# A Nanobody on a Rieske Domain: Reading an Interface One Mutation at a Time

The target is a bacterial Rieske domain-containing protein, from a family best known for holding an iron-sulfur cluster. The binder is a nanobody, a single antibody domain that recognizes its target mainly through three loops, CDR1, CDR2 and CDR3.

Target sequence: MFVAVFPIEDLPPGRSAVVEVGGEEIALFNVKGEIFAIENACPHAGAALGRGDLCEESGTVACPWHGWSIDVRSGACRSDVARVRTFPVRIEGGEILVGLAGEG

Starting nanobody sequence: DVQLVESGGGLVQAGGSLRVSCAASGRTSIIYAVGWFRQAPGKEREFVAAISWQGGRTYYADSVKGRFTISRDSAKNTVYLQMNSLKPEDTAVYYCAAIDVFTAGYKDDESSYAYWGQGTQVTVSS

Backbone model:
Amino acid sequence: MFVAVFPIEDLPPGRSAVVEVGGEEIALFNVKGEIFAIENACPHAGAALGRGDLCEESGTVACPWHGWSIDVRSGACRSDVARVRTFPVRIEGGEILVGLAGEG
Amino acid sequence: DVQLVESGGGLVQAGGSLRVSCAASGRTSIIYAVGWFRQAPGKEREFVAAISWQGGRTYYADSVKGRFTISRDSAKNTVYLQMNSLKPEDTAVYYCAAIDVFTAGYKDDESSYAYWGQGTQVTVSS
């Protein structure tokens, strides 16, 4: 199920945001015009990834507490087998939509 | 670009109840959470309660748990704080505040809140 969260014009390239929808806290990242969505909680200690430093060049975010590097496209953590969940994204009518499991 | 307006404050006897409201307008789509803070005379402003804007998850300071309930009416972009079993130490100016999705900070951390209302006085008489 896709849920509209806010306008894409409010998330320009290099910008991050966090939304809480459908029981999920989701970090959103604009990497060179493409929007990616991952689970906001860092696998190690639960730090907010949407508050981390986004590197557009590599498509990674650094966890603000421990510096773990997470690929925002795949959810992969470079230094561990741990992964964060990813969520599908659509852009419709100028709105960012995030795909949630179940009813949303 | 988010405006918050509190209402519903007043005078109430100890043991009584009061509901305060916070109406949000403007760019409400970017709100991540709304919280209530209070400041009694001569004291620092302190966290009371917060609610996640879309998800509805609630957070309370220990001093108000079981007595206060925060809720949201999404159709009206309004957040309510129902205050029951009021005590004289609950006397304060109550401020509504909001965190945007770009900050998305901790809901009990005053520095996470970018938008603030004017405050509404709640007075609890003994």

Residues are numbered sequentially along each chain, not by an antibody scheme.

## The site

The nanobody faces a patch of target built largely from strands. Val3, Ala4, Val5, Phe6, Ala17, Val18, Val19 and Val21 make much of it greasy. Charge is scattered around them: Asp10, Glu20 and Glu25 are acidic, while Arg15 and Arg51 are basic.

In the starting design, all three loops take part. From CDR1, the binder's Arg27 forms a salt bridge with target Asp10, and Tyr32 lies against Val18 while hydrogen bonding to Glu25. From CDR2, Ser52 and Gly55 hydrogen bond to Glu20, and Gln54 sits on Val21. From CDR3, Val101, Phe102 and Ala104 cover the greasy strands.

Every structure and every outcome below is computed, not measured, so real binding could turn out differently. Each candidate is compared with the current lead, which at first is the starting design.

## Y32D

This mutation replaces the CDR1 tyrosine with aspartate. The candidate scores far below the current lead, which stays unchanged. In the lead, Tyr32 covers target Val18 and hydrogen bonds to Glu25; for Asp32, the model finds no placement it can trust. A likely reason is that a small, negatively charged side chain cannot replace a broad aromatic ring, least of all beside an acidic glutamate.

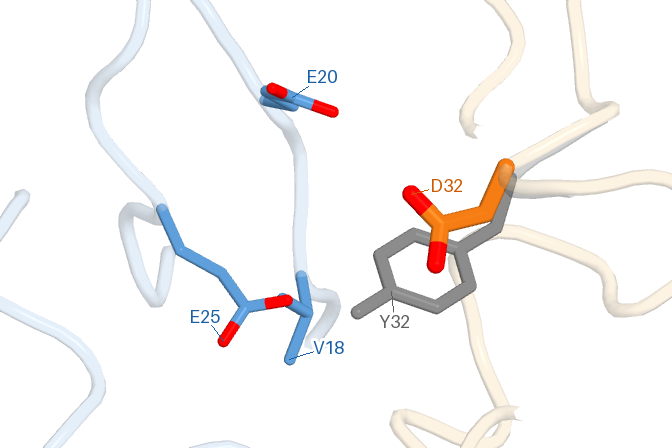
Y32D in close-up, with the old side chain gray, the new one orange, and target residues Val18, Glu20 and Glu25 blue. The close-ups each come from a single predicted structure, whose polar contacts are dashed; the description keeps to bonds found in a majority of the models.

## I30T

Also in CDR1, isoleucine 30 becomes threonine. Predicted affinity is essentially unchanged, and the mutation is not carried forward. Ile30 has only a marginal contact with target Asp10, whereas Thr30 rests more firmly against it. The closer contact brings no predicted gain, perhaps because this position contributes little either way.

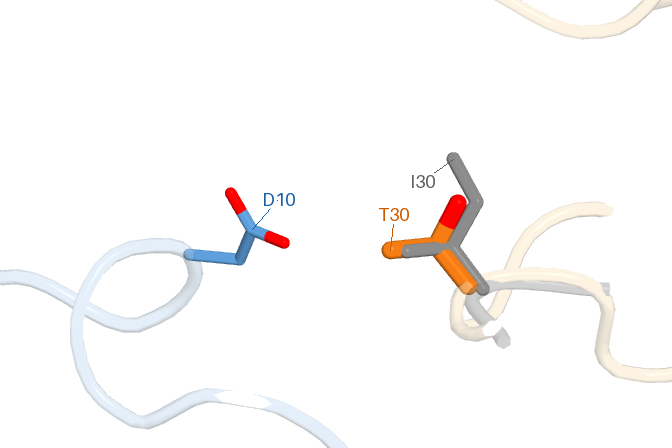
I30T in close-up, with target residue Asp10.

## V101F

Here a CDR3 valine gives way to the much larger phenylalanine. The modelled interaction gets far weaker, so Val101 remains. That valine nestles among target residues Phe6, Ala17 and Val18, and its backbone pairs with the backbone of Val18 through a hydrogen bond. Phe101 has no dependable modelled position. Its greasy character suits the surroundings, so size is the likelier problem.

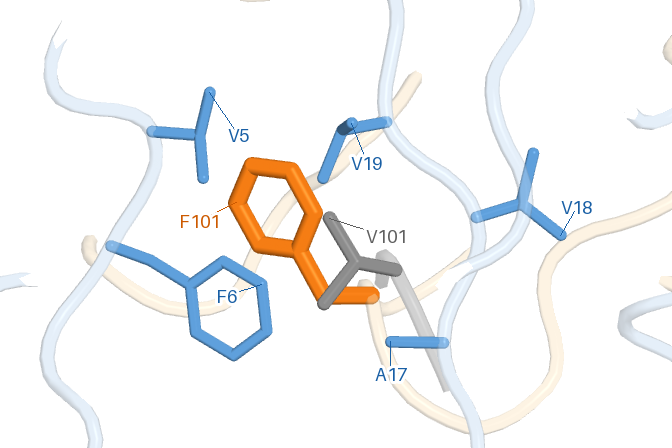
V101F in close-up, with target residues Val5, Phe6, Ala17, Val18 and Val19.

## G55N

In CDR2, glycine 55 is exchanged for asparagine. This candidate ranks level with the current lead and does not replace it. Gly55 makes a backbone-to-backbone hydrogen bond with target Glu20; with Asn55, that bond is gone and only a slight contact is left. Meanwhile the binder's Tyr32 moves into contact with Glu20 and hydrogen bonds to it, which may offset the loss.

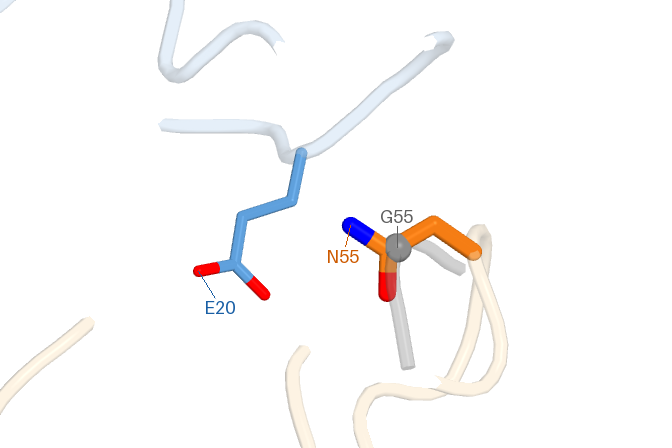
G55N in close-up, with target residue Glu20.

## F102W with T103Q

Two neighboring CDR3 residues change together: phenylalanine 102 to tryptophan and threonine 103 to glutamine. The pair is predicted to diminish binding, and neither mutation is kept. Phe102 lies over target residues Asp10, Arg15 and Ala17, while Thr103 only grazes Arg51. Neither replacement has a reliable modelled position. Tryptophan's extra bulk may be hard to fit, but the two changes were not tested apart, so the blame cannot be assigned.

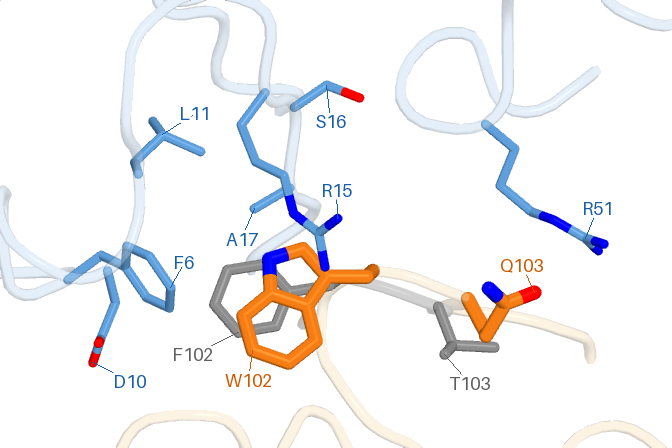
F102W and T103Q in close-up, with target residues Phe6, Asp10, Leu11, Arg15, Ser16, Ala17 and Arg51.

## R27E

This CDR1 mutation turns a positive side chain into a negative one. The candidate ranks far lower than the lead, and Arg27 stays. Arg27 holds target Asp10 in a salt bridge, but Glu27 settles into no trustworthy pose. Charge offers a ready explanation: two acidic side chains should repel each other where opposite charges once attracted.

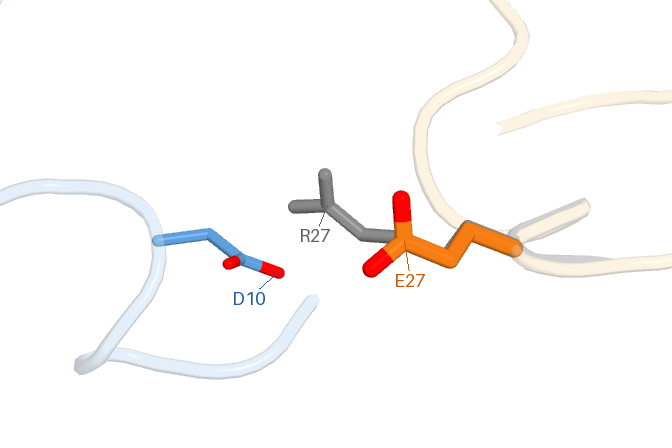
R27E in close-up, the variant laid onto the earlier design's pose, with target residue Asp10.

## Y32I

Tyrosine 32 is changed again, this time to isoleucine, which is greasy but not aromatic. Predicted affinity decreases sharply, and the lead keeps its tyrosine. The contact with target Val18 and the hydrogen bond to Glu25 have no dependable counterpart in the model of Ile32. Since this replacement carries no charge, repulsion cannot be the whole story at position 32; the loss of the flat aromatic ring probably matters too.

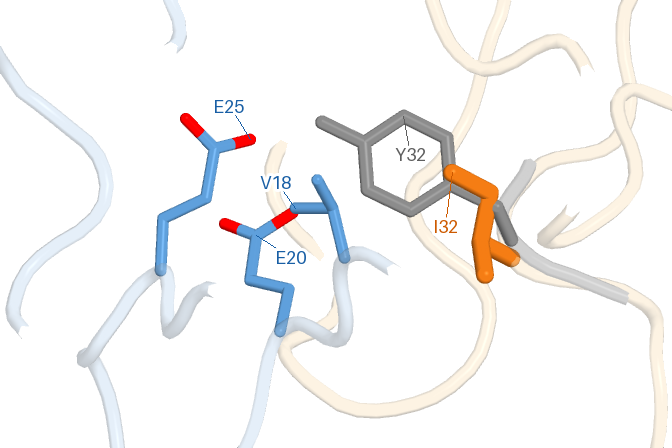
Y32I in close-up, the variant laid onto the earlier design's pose, with target residues Val18, Glu20 and Glu25.

## V101Y

Valine 101 now becomes tyrosine, another large aromatic residue, but one with a polar hydroxyl. It scores far below the lead, which again does not change. Val101 touches target Phe6, Ala17 and Val18 and shares a backbone hydrogen bond with Val18, while Tyr101 cannot be placed with confidence. As with phenylalanine, the ring is probably too big for the space valine fills.

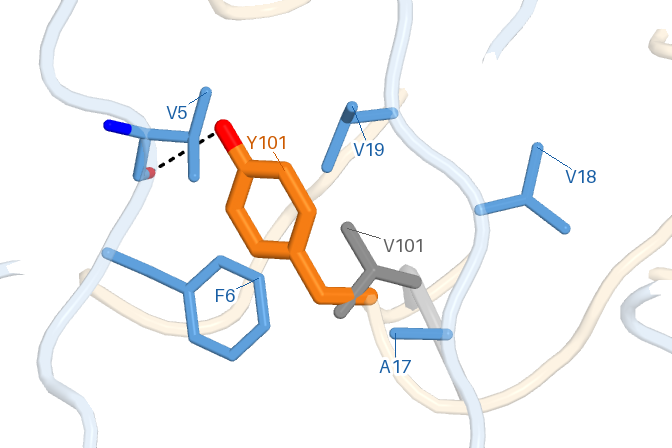
V101Y in close-up, with target residues Val5, Phe6, Ala17, Val18 and Val19.

## R27Y

At position 27, arginine is replaced by tyrosine, giving up the positive charge for an aromatic ring. The modelled interaction is about as strong as before, and the lead retains Arg27. The salt bridge to target Asp10 disappears, but Tyr27 both hydrogen bonds to that aspartate and lies against it. Polar contact from a large side chain seems able to stand in for opposite charge here.

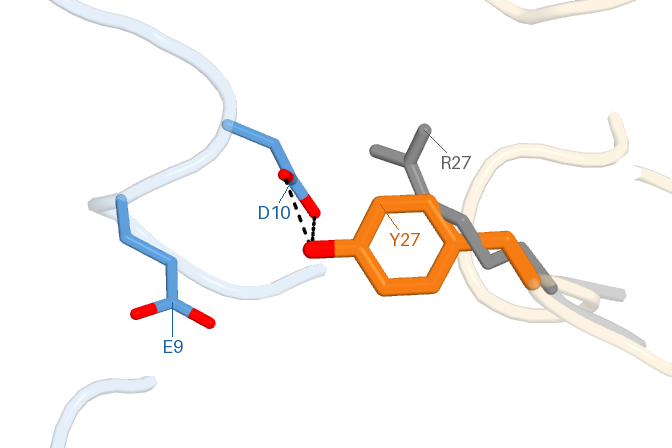
R27Y in close-up, with target residues Glu9 and Asp10.

## Q54I

This CDR2 mutation trades polar glutamine for greasy isoleucine. It is predicted to boost binding, and the candidate becomes the current lead. Gln54 meets only target Val21, whereas Ile54 reaches Val5, Val19 and Val21. An aliphatic side chain plausibly suits three valines better than an amide does. Elsewhere, the binder's Tyr32 now also touches Glu20, and the backbone of Thr103 hydrogen bonds to Arg51.

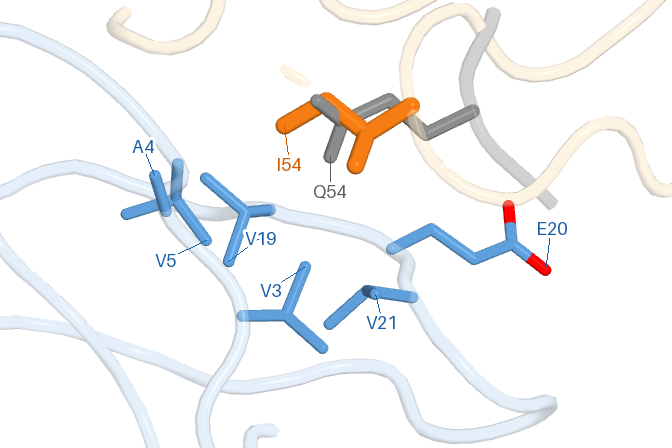
Q54I in close-up, with target residues Val3, Ala4, Val5, Val19, Glu20 and Val21.

## Y32F

With Ile54 in place, tyrosine 32 is changed to phenylalanine, which removes just the hydroxyl. The candidate matches the lead without displacing it. Both rings cover target Val18, Val19 and Glu20, but Phe32 loses the hydrogen bond to Glu25. The binder's Lys107 picks up a salt bridge with that same glutamate, which may compensate. The ring appears to matter more than the hydroxyl.

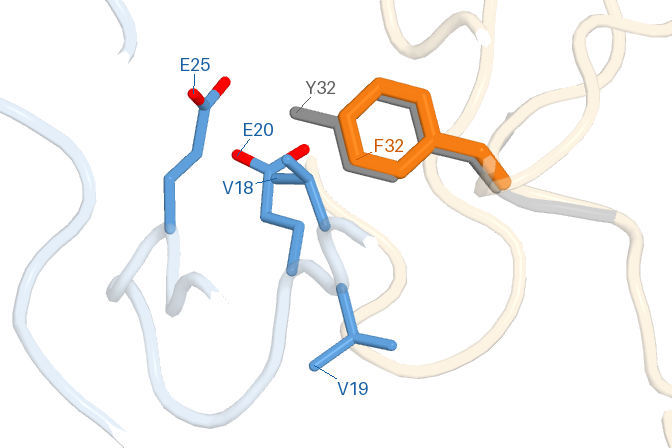
Y32F in close-up, with target residues Val18, Val19, Glu20 and Glu25.

## R27Q

Position 27 next receives glutamine, which is polar but uncharged. This candidate scores below the lead, so arginine is retained. The salt bridge to target Asp10 vanishes and Gln27 finds no lasting partner on the target, although the binder's Ser52 gains a hydrogen bond to Glu20. Glutamine has neither arginine's charge nor tyrosine's ring, which may be why it fails to hold on to Asp10.

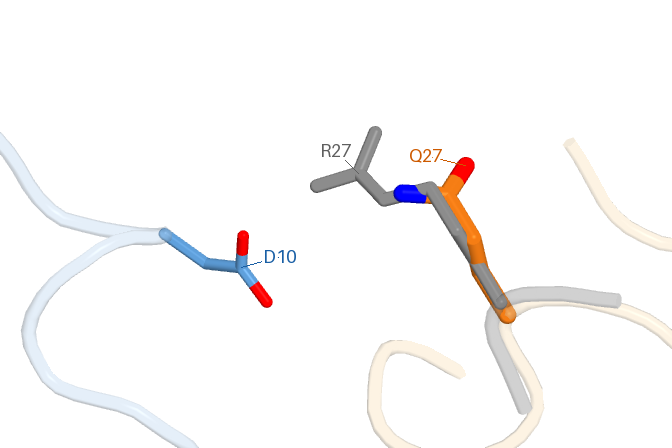
R27Q in close-up, with target residue Asp10.

## V101I

Valine 101 is lengthened slightly, to isoleucine. Predicted affinity increases, and this candidate takes over as the lead, now carrying Ile54 and Ile101. The listed contacts are the same before and after: target Phe6 and Ala17 against the side chain, and a backbone hydrogen bond with Val18. They therefore do not explain the gain, though one extra carbon may fill the greasy surroundings a little better.

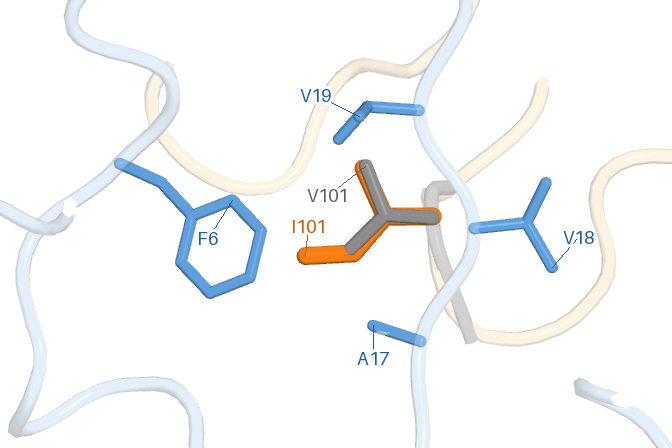
V101I in close-up, with target residues Phe6, Ala17, Val18 and Val19.

## I54F

Isoleucine 54 is replaced by the bulkier, aromatic phenylalanine. The modelled interaction becomes far weaker, and Ile54 stays. Where isoleucine touches target Val5, Val19 and Val21, phenylalanine keeps only Val5. Both side chains are greasy, so the difference probably lies in size and shape.

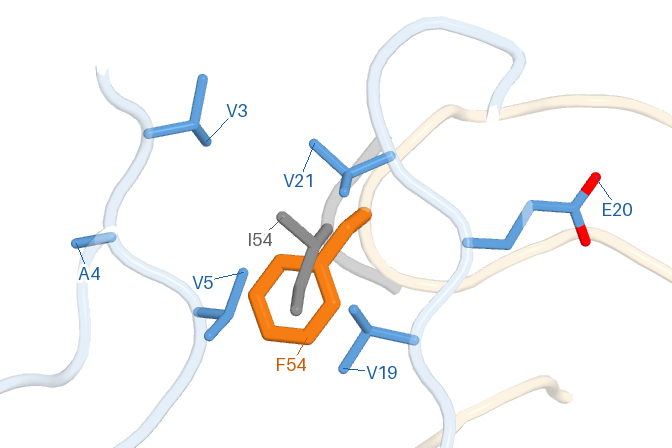
I54F in close-up, with target residues Val3, Ala4, Val5, Val19, Glu20 and Val21.

## F102Y with S111E

Two CDR3 mutations arrive together: phenylalanine 102 to tyrosine and serine 111 to glutamate. The candidate ranks higher than the lead and replaces it, so both are carried forward. Tyr102 keeps Phe102's contacts with target Arg15 and Ala17, and its side chain adds a hydrogen bond to the backbone of Asp10. Position 111 has no steady target contact before or after. The new hydrogen bond is a plausible source of the gain, but no candidate separates the two mutations.

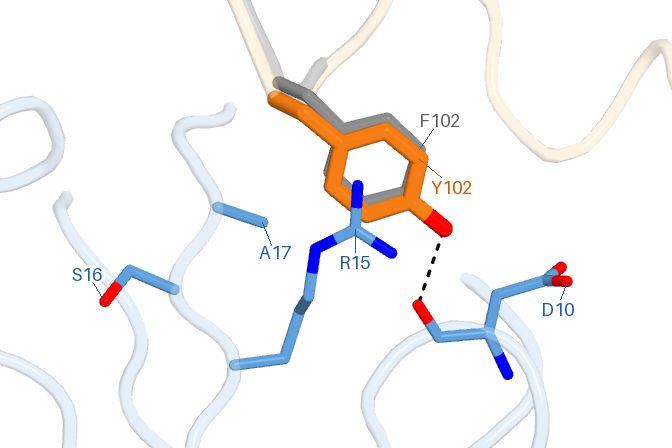
F102Y in close-up, with target residues Asp10, Arg15, Ser16 and Ala17.

## R57K

In CDR2, arginine 57 becomes lysine, preserving the positive charge. Predicted affinity holds steady, and the lead keeps arginine. Arg57 forms a salt bridge with target Glu20, while Lys57 makes only a faint contact. Retained charge near an acidic residue may be enough to prevent a penalty.

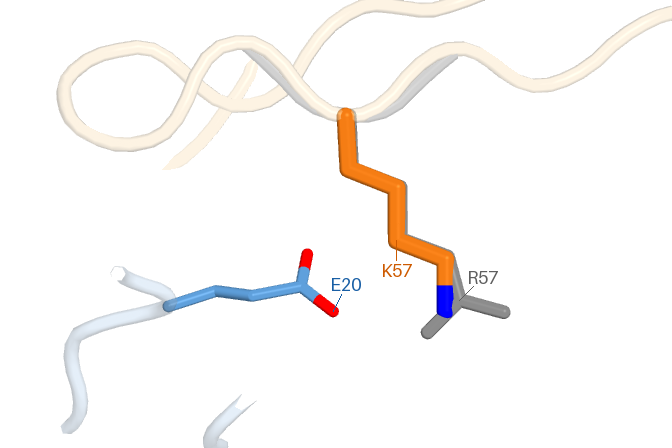
R57K in close-up, with target residue Glu20.

## G55A

Glycine 55 gains a single methyl group as alanine. The candidate scores far below the lead, and glycine remains. Ala55 rests against target Glu20 but loses the backbone hydrogen bond, and the binder's Arg57 drops its salt bridge to the same residue. These losses fit the direction of the result, but not clearly its size: asparagine at 55, tried in the starting design, also lost the backbone bond without a predicted cost.

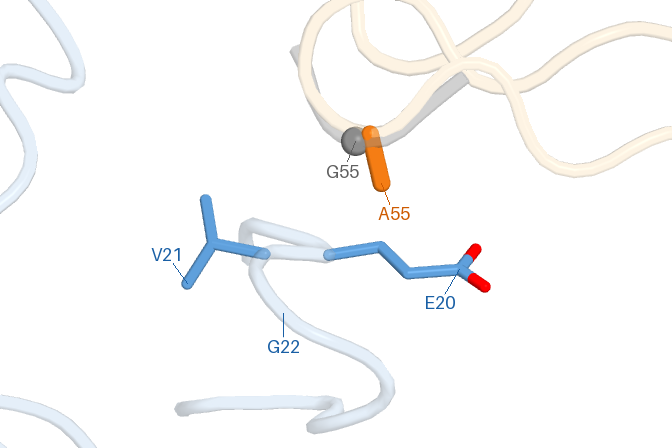
G55A in close-up, with target residues Glu20, Val21 and Gly22.

## S29R

In CDR1, small serine 29 becomes long, positively charged arginine. The outcome is a draw, and the mutation is not adopted. Ser29 touches target Pro7 and hydrogen bonds to Asp10. Arg29 gives up that hydrogen bond, stays on Pro7, reaches Phe6 and forms a salt bridge with Glu95. The new contacts may simply balance the lost one.

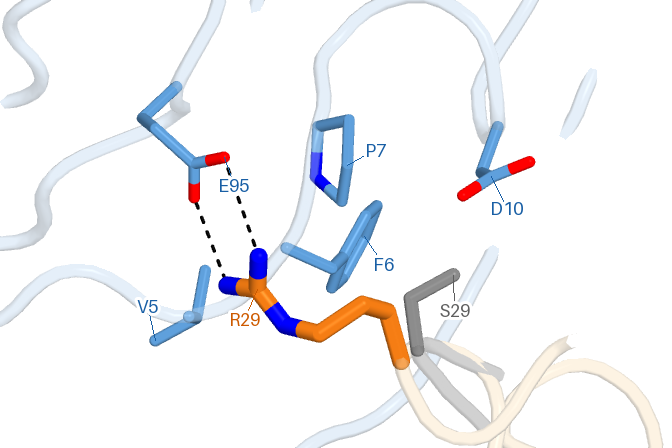
S29R in close-up, with target residues Val5, Phe6, Pro7, Asp10 and Glu95.

## The final design

The overall best is the lead carrying Q54I, V101I, F102Y and S111E. It ranks far above the starting design, and its predicted interface is modelled with confidence.

Final nanobody sequence: DVQLVESGGGLVQAGGSLRVSCAASGRTSIIYAVGWFRQAPGKEREFVAAISWIGGRTYYADSVKGRFTISRDSAKNTVYLQMNSLKPEDTAVYYCAAIDIYTAGYKDDEESYAYWGQGTQVTVSS

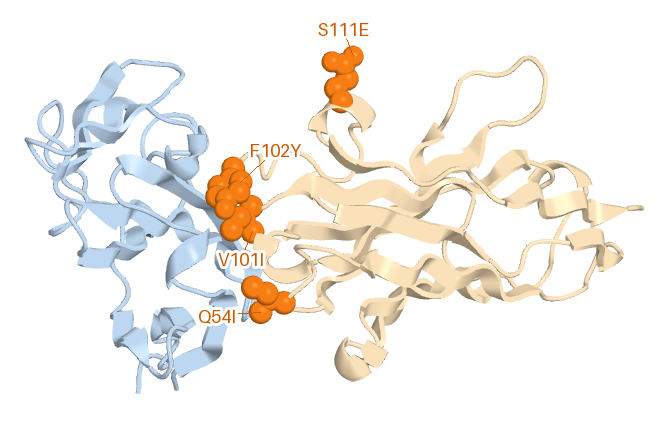
The whole final complex, with the target pale blue, the binder pale orange, and the side chains that differ from the start shown as orange spheres.

## What this target wants from a binder

The predictions favor greasy side chains of the right size over the target's strands. At binder position 54, isoleucine suits Val5, Val19 and Val21 better than glutamine, while phenylalanine is strongly disfavored. At 101, isoleucine beats valine, and the large rings of phenylalanine and tyrosine are best avoided.

Position 32 calls for an aromatic ring: tyrosine and phenylalanine are predicted to do equally well, while isoleucine and aspartate fare badly. Tyrosine at 102 looks favorable, though it was tested only alongside S111E; tryptophan there looks doubtful, having been tried only with T103Q.

Around the acidic residues, position 27 needs a side chain that engages Asp10. Arginine and tyrosine manage this, glutamine does not, and glutamate is the one to avoid. Position 57, facing Glu20, accepts either arginine or lysine. Glycine is the safest choice at 55, since alanine is heavily penalized and asparagine is tolerated only in the starting background. Positions 29 and 30 are more forgiving, and the changes tried there bring no predicted gain.